# Designing a minibinder against a Paracoccus invasion associated locus B protein

The target is an invasion associated locus B family protein from Paracoccus.

Target sequence: MKKLGRISIWVMCIALPASSLVTPKAHAWELGKAADSAWTAESSDGIRLRFSCSRGTGRLSMMLTDLSKGADLSAPLASIEASESLMLTIQLPDGRTSRKPIASFNEQGSVAAEIPAGSFDLEAFANGQSLILEDVGTARALFRSGMKGTGAARLAFSERCGI

Starting binder: SIKIILRIILIILYIIADYIDERIDRYFEENSSDESIYELMYKIENGGSDDEEERRIREDFKILRILNRARFRIEKLLQ

Folding the sequences together gives this model.
Amino acid sequence: MKKLGRISIWVMCIALPASSLVTPKAHAWELGKAADSAWTAESSDGIRLRFSCSRGTGRLSMMLTDLSKGADLSAPLASIEASESLMLTIQLPDGRTSRKPIASFNEQGSVAAEIPAGSFDLEAFANGQSLILEDVGTARALFRSGMKGTGAARLAFSERCGI
Amino acid sequence: SIKIILRIILIILYIIADYIDERIDRYFEENSSDESIYELMYKIENGGSDDEEERRIREDFKILRILNRARFRIEKLLQ
């Protein structure tokens, strides 16, 4: 008889603390790895920014998707106005900034870019405090996030893609 | 075969795209600071035809966009 009441109490307590701890972790960048590829992604305010690489390509692929409009691959990015140029800005803890101008294009309802690995500041990406992606013409921020977890992503890019 | 031809095309597009990308990077590194970057960004996208170098950078963005889209689509065909 005492065993049944204990199980119910433990399940309820576990659910409450887990709910509290999970909400702050929405700021960490996700990471996925395969033998010869890797990707990292972060979601903020219904927008998802993803970087990916494959061994032998020498490039970093960028994909920006408006999740509030549906699936990543099928929904148009009506809330992200098409821009011919973007600026990626990384704020470093010491107050310096790293900037990368990006020639973006619309592809399958997302804003995409292909960035040479040698022209992307991977050390700033690994060690940055915050990241902003802006439309050059309007200075409107399309994506803004912290950079927790990008250090692990940088290591995966080196290990799996050779960049 | 067709796959070999597509891979050769990718290499050529990659070389050209990297050259243009580096030229754009160098332009912003040489012509802007934290205080002036947004004025320069606005002029590149919305500016007039006063400065030949600004016009060239606008054309470089256009060309790079076309090349990168072509590379993206060719890589999907090779998968």

Every structure here is predicted, and every verdict on binding is computed from those structures rather than measured.

## Helix 1 and the following loop

The first trial swaps D21Q in the binder's helix 1, and this makes for a better predicted binder. D21 forms a salt bridge with the target's K100, packs on P116 and hydrogen bonds to S119. Glutamine gives up the salt bridge but keeps the rest and adds packing on S119, so a longer, neutral polar side chain seems to fit well here. D21Q enters the reference, the best design so far, on which each new trial builds.

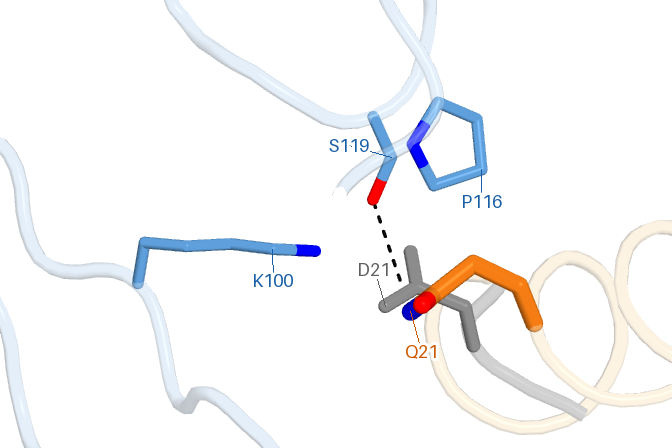
D21Q beside the target's K100, P116 and S119, with the old side chain in gray, the new one in orange and target residues in blue. Throughout, dashed lines are the polar contacts of just the one model drawn; the text counts only contacts that most of the models share.

At the same position, Q21M impairs modelled binding. Methionine still rests on the target's P116 but loses both the packing and the hydrogen bond with S119. The two side chains are similar in size, which suggests that glutamine's polar tip matters. Q21 stays.

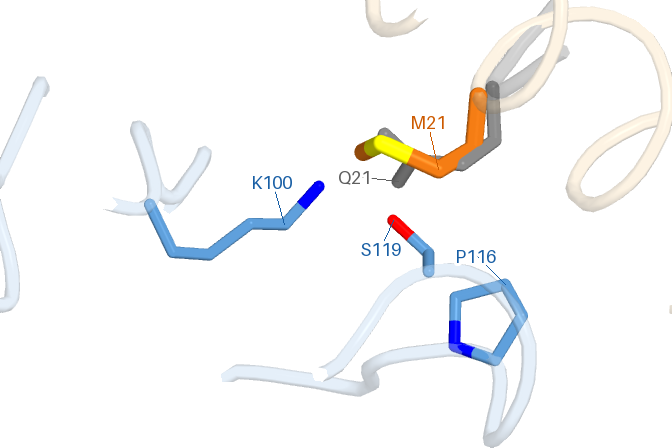
Q21M with the target's K100, P116 and S119.

D34Q, in the loop after helix 1, weakens predicted binding. The aspartate lies against the target's T97, while glutamine finds no lasting contact. The shorter side chain may suit this loop better, and D34 is kept.

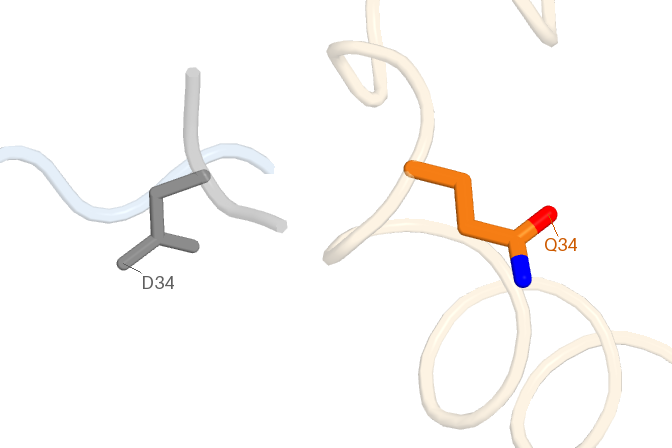
D34Q, with the old binder laid onto the new pose and no target residue near enough to draw.

## Helices 2 and 3 along the target's strands

The F72L variant, altered in helix 3, is predicted to bind no differently. Phenylalanine covers the target's M63, F105 and E107, and the smaller leucine reaches only F105 and E107. Elsewhere, the binder's K76 gains a salt bridge with the target's E107, which may offset the loss. With no clear gain, the reference keeps F72.

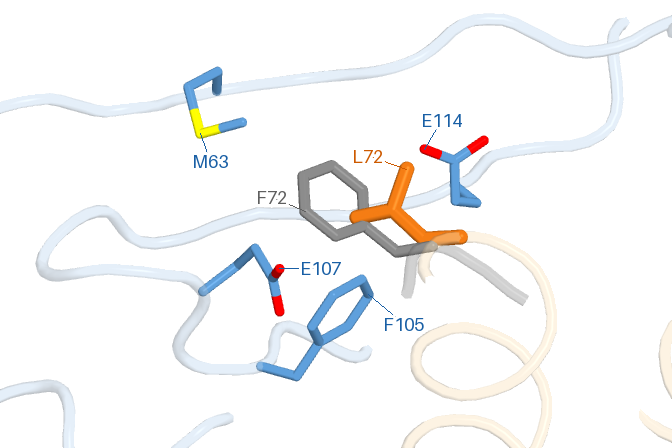
F72L among the target's M63, F105, E107 and E114.

It seems that E35L, E45Y and N68S together are unfavorable to predicted binding. E35 only grazes the target's R99, and leucine makes no stable contact. S68 packs on the target's F105 and E114, as N68 does. At position 45, tyrosine leans on the target's S85 but loses glutamate's hydrogen bond to it and the packing on S83. The binder's R65 also loses its bond to S85. Weaker hydrogen bonding there is a plausible cause, though no single swap can be blamed, and all three are dropped.

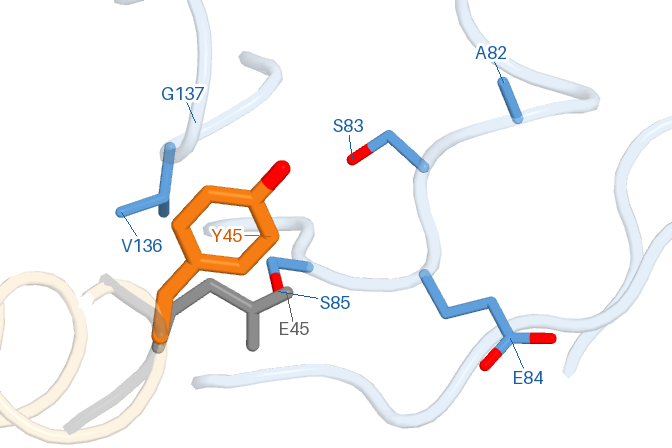
E45Y near the target's A82, S83, E84, S85, V136 and G137.

Against the target, A17N, Y38L and R69Q make for a worse binder in the model. Position 17 stays at the fringe, brushing the target's P116 instead of R59. Q69 keeps arginine's packing on the target's F105 and adds a hydrogen bond to the N106 backbone. The visible loss is at position 38, where tyrosine spans the target's M87 and E134 but leucine reaches only M87. That may explain the result, but the swaps are not separated, and none is kept.

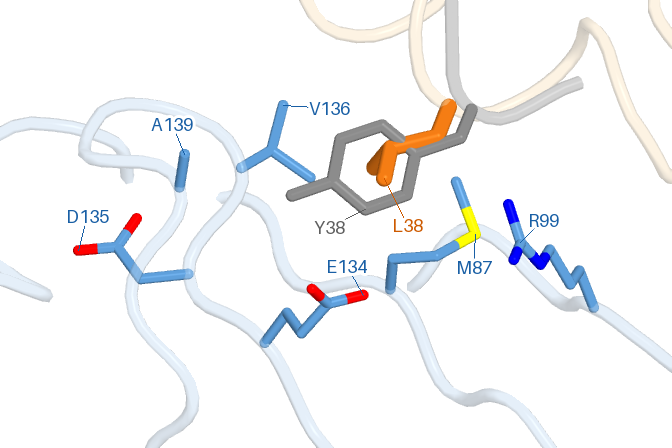
Y38L with the target's M87, R99, E134, D135, V136 and A139.

## The target's R59, K100 and V136

For D18N in helix 1, the model returns essentially unaltered binding. Aspartate forms a salt bridge with the target's R59, whereas the neutral asparagine packs on P116. That bridge appears replaceable, at least by a side chain of the same shape. D18 remains.

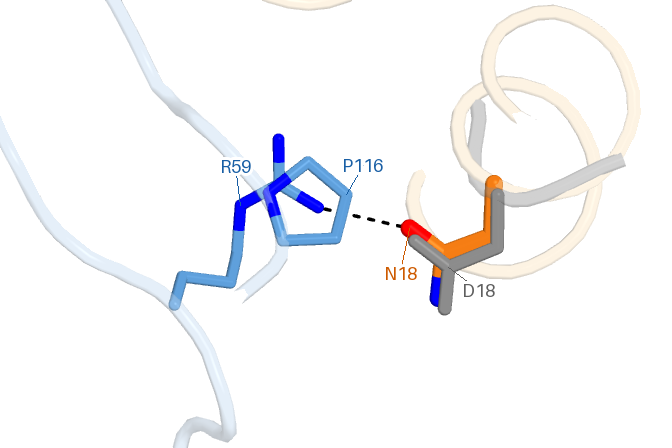
D18N with the target's R59 and P116.

Combining D25V, I37Y and Y42I greatly weakens predicted binding. In the reference, D25 forms a salt bridge with the target's K100 and a hydrogen bond to S119, I37 packs on R99 and P101, and Y42 lies on V136. The variant cannot be placed reliably on the target, so its new contacts are unknown. Valine cannot supply aspartate's polar bonds, but the extra bulk at 37 or the missing ring at 42 could also contribute. The set is discarded.

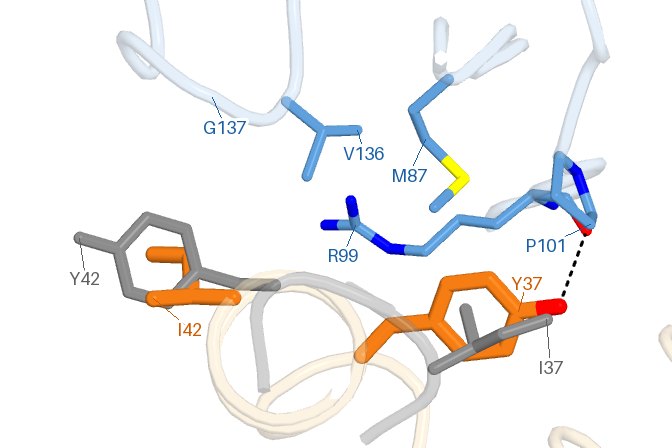
I37Y and Y42I with the target's M87, R99, P101, V136 and G137.

All told, the N46Y variant is predicted to bind more strongly. The asparagine, in helix 2, only skims the target's V136 and G137. Tyrosine packs on both, and also reaches S85 to pack and hydrogen bond there. Its ring can cover the small glycine while its hydroxyl meets the serine, a likely source of the gain. The binder's Y38 also picks up a hydrogen bond to the target's D135 backbone. N46Y joins the reference.

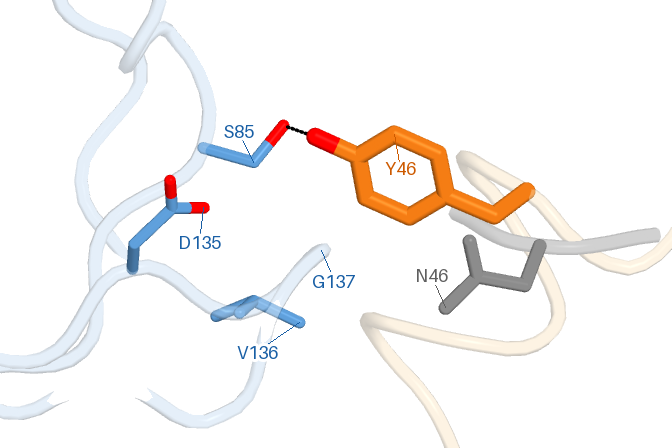
N46Y beside the target's S85, D135, V136 and G137.

Placed in this reference, Y38K appears inconsequential for predicted binding. Tyrosine packs on the target's M87, E134 and V136 and bonds to the D135 backbone. Lysine keeps the M87 packing and forms a salt bridge with E134, but brings its positive charge close to R99. The gains and losses seem to cancel, and Y38 stays.

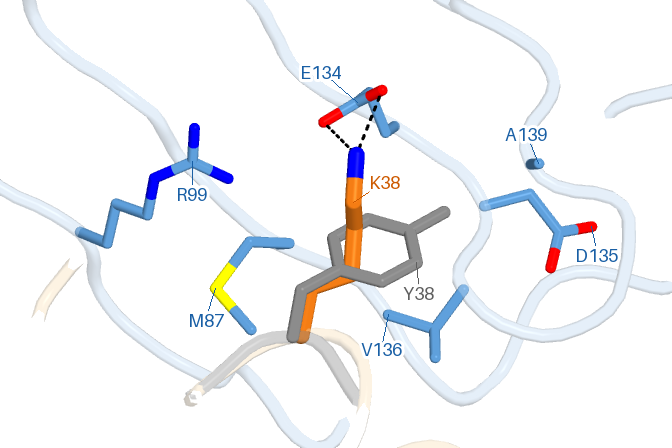
Y38K among the target's M87, R99, E134, D135, V136 and A139.

## Helix 3 from the target's E84 to E114

R65K makes for a worse predicted binder. Arginine hydrogen bonds to the target's S85 and to the backbones of E84 and S104, while packing on E84, A103 and S104. Lysine retains the E84 contacts and the A103 packing but lets go of S85 and S104. The binder's Y46 loses its bond to S85 too. Since the charge is unchanged, arginine's advantage probably lies in its broad guanidinium group, which can bond in several directions at once. R65 is retained.

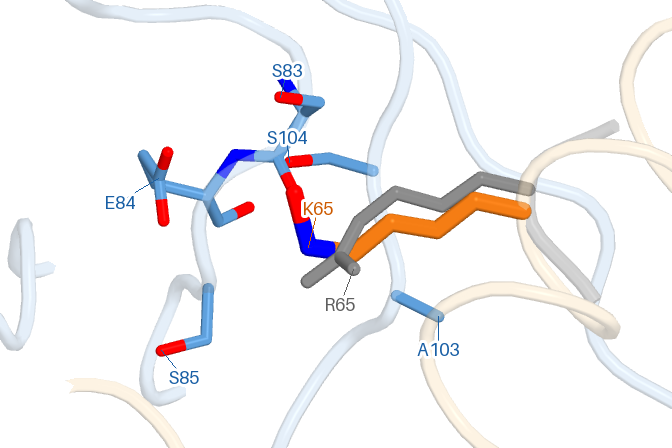
R65K with the target's S83, E84, S85, A103 and S104.

With I11K, R69K and R71I together, the model reports improved binding. Position 11 makes no consistent target contact before or after. K69 still packs on the target's F105, exchanging arginine's salt bridge with E107 for a hydrogen bond to the N106 backbone. R71 forms a salt bridge with the target's E114 but also presses against the positively charged R59, while isoleucine simply packs on E114. Relief of that repulsion may help, although the credit belongs to the set. All three swaps enter the reference.

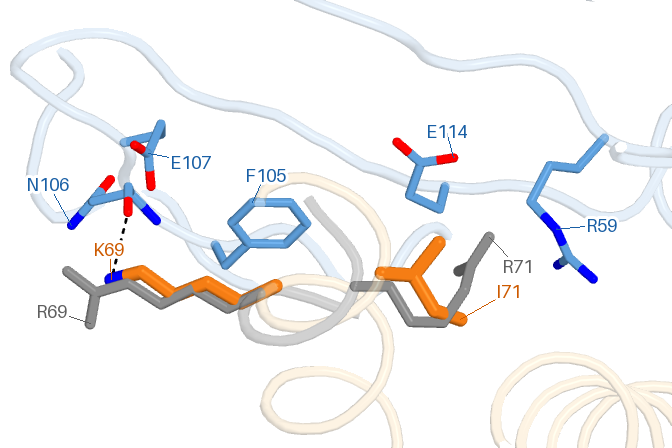
R69K and R71I with the target's R59, F105, N106, E107 and E114.

## Around the target's S85, K100 and F105

M41I in helix 2 leaves predicted binding about the same. Methionine lies across the target's S85, M87, P101 and V136, and the shorter isoleucine holds all but M87. Either hydrophobic side chain appears adequate for this patch, and the reference keeps M41.

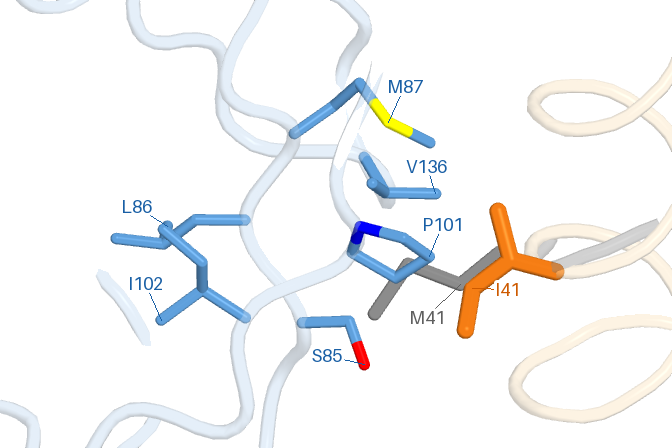
M41I with the target's S85, L86, M87, P101, I102 and V136.

The D25L variant is predicted to bind far more weakly. Aspartate's salt bridge with the target's K100 and hydrogen bond to S119 both vanish, and leucine makes only glancing contact with G118 and S119. This swap comes alone, so it shows that the position matters, most likely through those polar bonds. It also fits the large drop in the earlier set containing D25V. D25 stays.

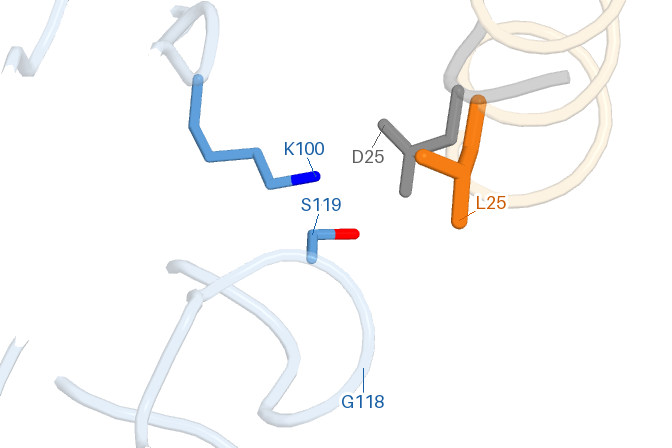
D25L near the target's K100, G118 and S119.

Taken together, Y46F, E75Y and K76M look strongly unfavorable to predicted binding. Lacking the hydroxyl, F46 cannot hydrogen bond to the target's S85, and it packs only on G137, losing S85 and V136. Y75 removes a negative charge near the target's E114, bonds to S54 and packs on T57. M76 loses lysine's faint contact with the target's Q108. The whole binder also shifts on the target, so the drop cannot be pinned on the missing hydroxyl alone. None of the three is kept.

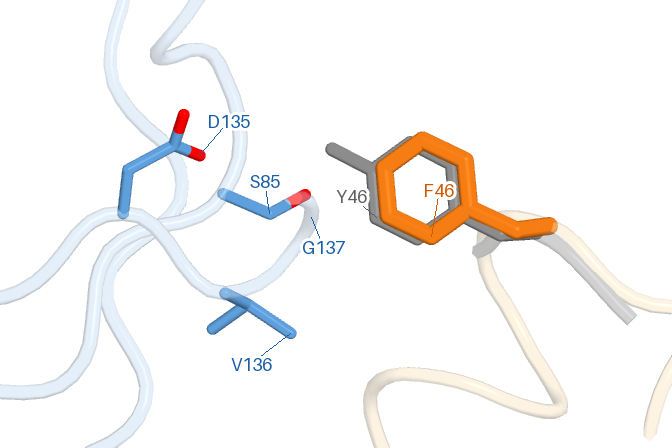
Y46F beside the target's S85, D135, V136 and G137.

On its own, K69M makes for a worse binder in the prediction. Methionine preserves the packing on the target's F105 but loses lysine's hydrogen bond to the N106 backbone, and the binder's Y46 also comes away from the target's S85. A polar tip seems useful here, though it guarantees nothing: glutamine makes the same backbone bond in an earlier set that scores worse. K69 remains.

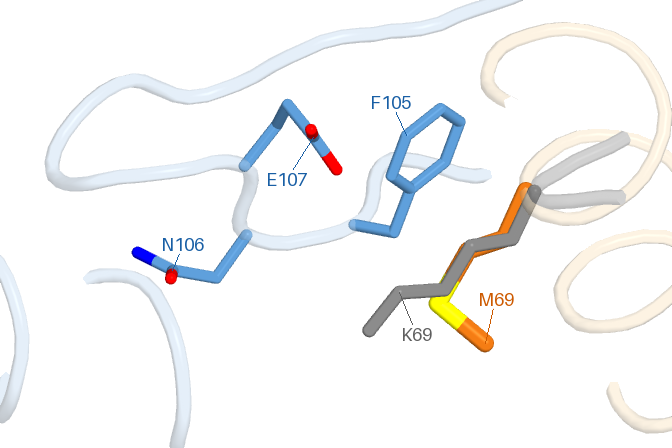
K69M with the target's F105, N106 and E107.

The model finds binding essentially unaltered by Y14W, I37R and F61M. W14 keeps tyrosine's packing on the target's T57 and R59 and extends to G56. R37 packs on the target's M87, R99 and P101, as isoleucine does, and adds a hydrogen bond to the R99 backbone. M61 only brushes the target's A103, where phenylalanine packs. Gains and losses may balance, and the reference is unchanged.

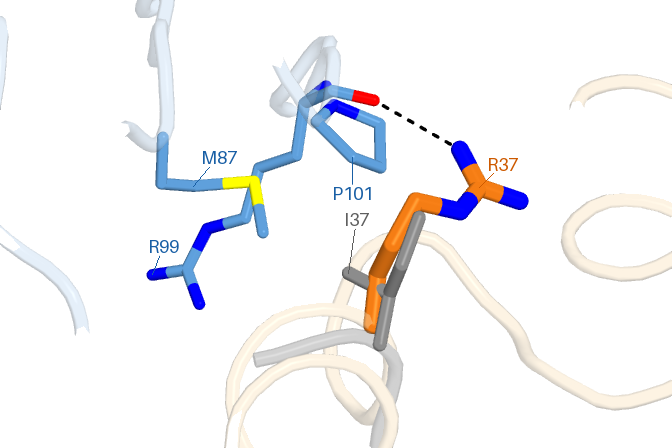
I37R with the target's M87, R99 and P101.

## The whole interface

The best design carries I11K, D21Q, N46Y, R69K and R71I. It is predicted to bind far better than the starting design, with a confidently modelled interface.

Final binder: SIKIILRIILKILYIIADYIQERIDRYFEENSSDESIYELMYKIEYGGSDDEEERRIREDFKILRILNKAIFRIEKLLQ

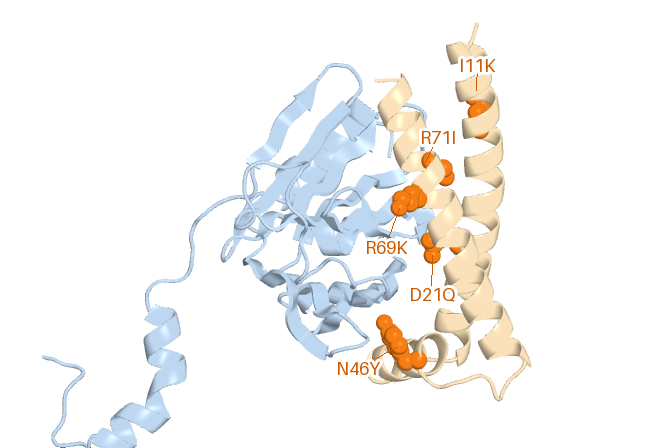
The final complex, with the target in pale blue, the binder in pale orange and side chains that differ from the start as orange spheres.

On helix 1, the predictions favor aspartate at binder position 25, facing the target's K100 and S119, and a neutral polar glutamine at 21, against P116 and S119. Hydrophobic replacements fare worse at both positions, dramatically so at 25. Position 18 accepts aspartate or asparagine, and the loop prefers aspartate to glutamine at 34.

On helix 2, they favor broad packing by binder positions 37, 38, 41 and 42 across the target's M87, R99, P101 and V136. There is some freedom here, with lysine tolerated at 38 and isoleucine at 41. Tyrosine is favored at 46, where it covers the target's V136 and G137 and joins the binder's E45 and R65 in hydrogen bonding to S85.

On helix 3, they favor arginine at 65, a long side chain with a polar tip such as lysine at 69, and phenylalanine or leucine at 72 against the target's F105. An uncharged residue at 71, near the target's R59, may also help, though it is tested only in combination. The clearest things to avoid are stripping the polar groups from binder positions 21, 25 and 69, and assuming that lysine can stand in for arginine at 65.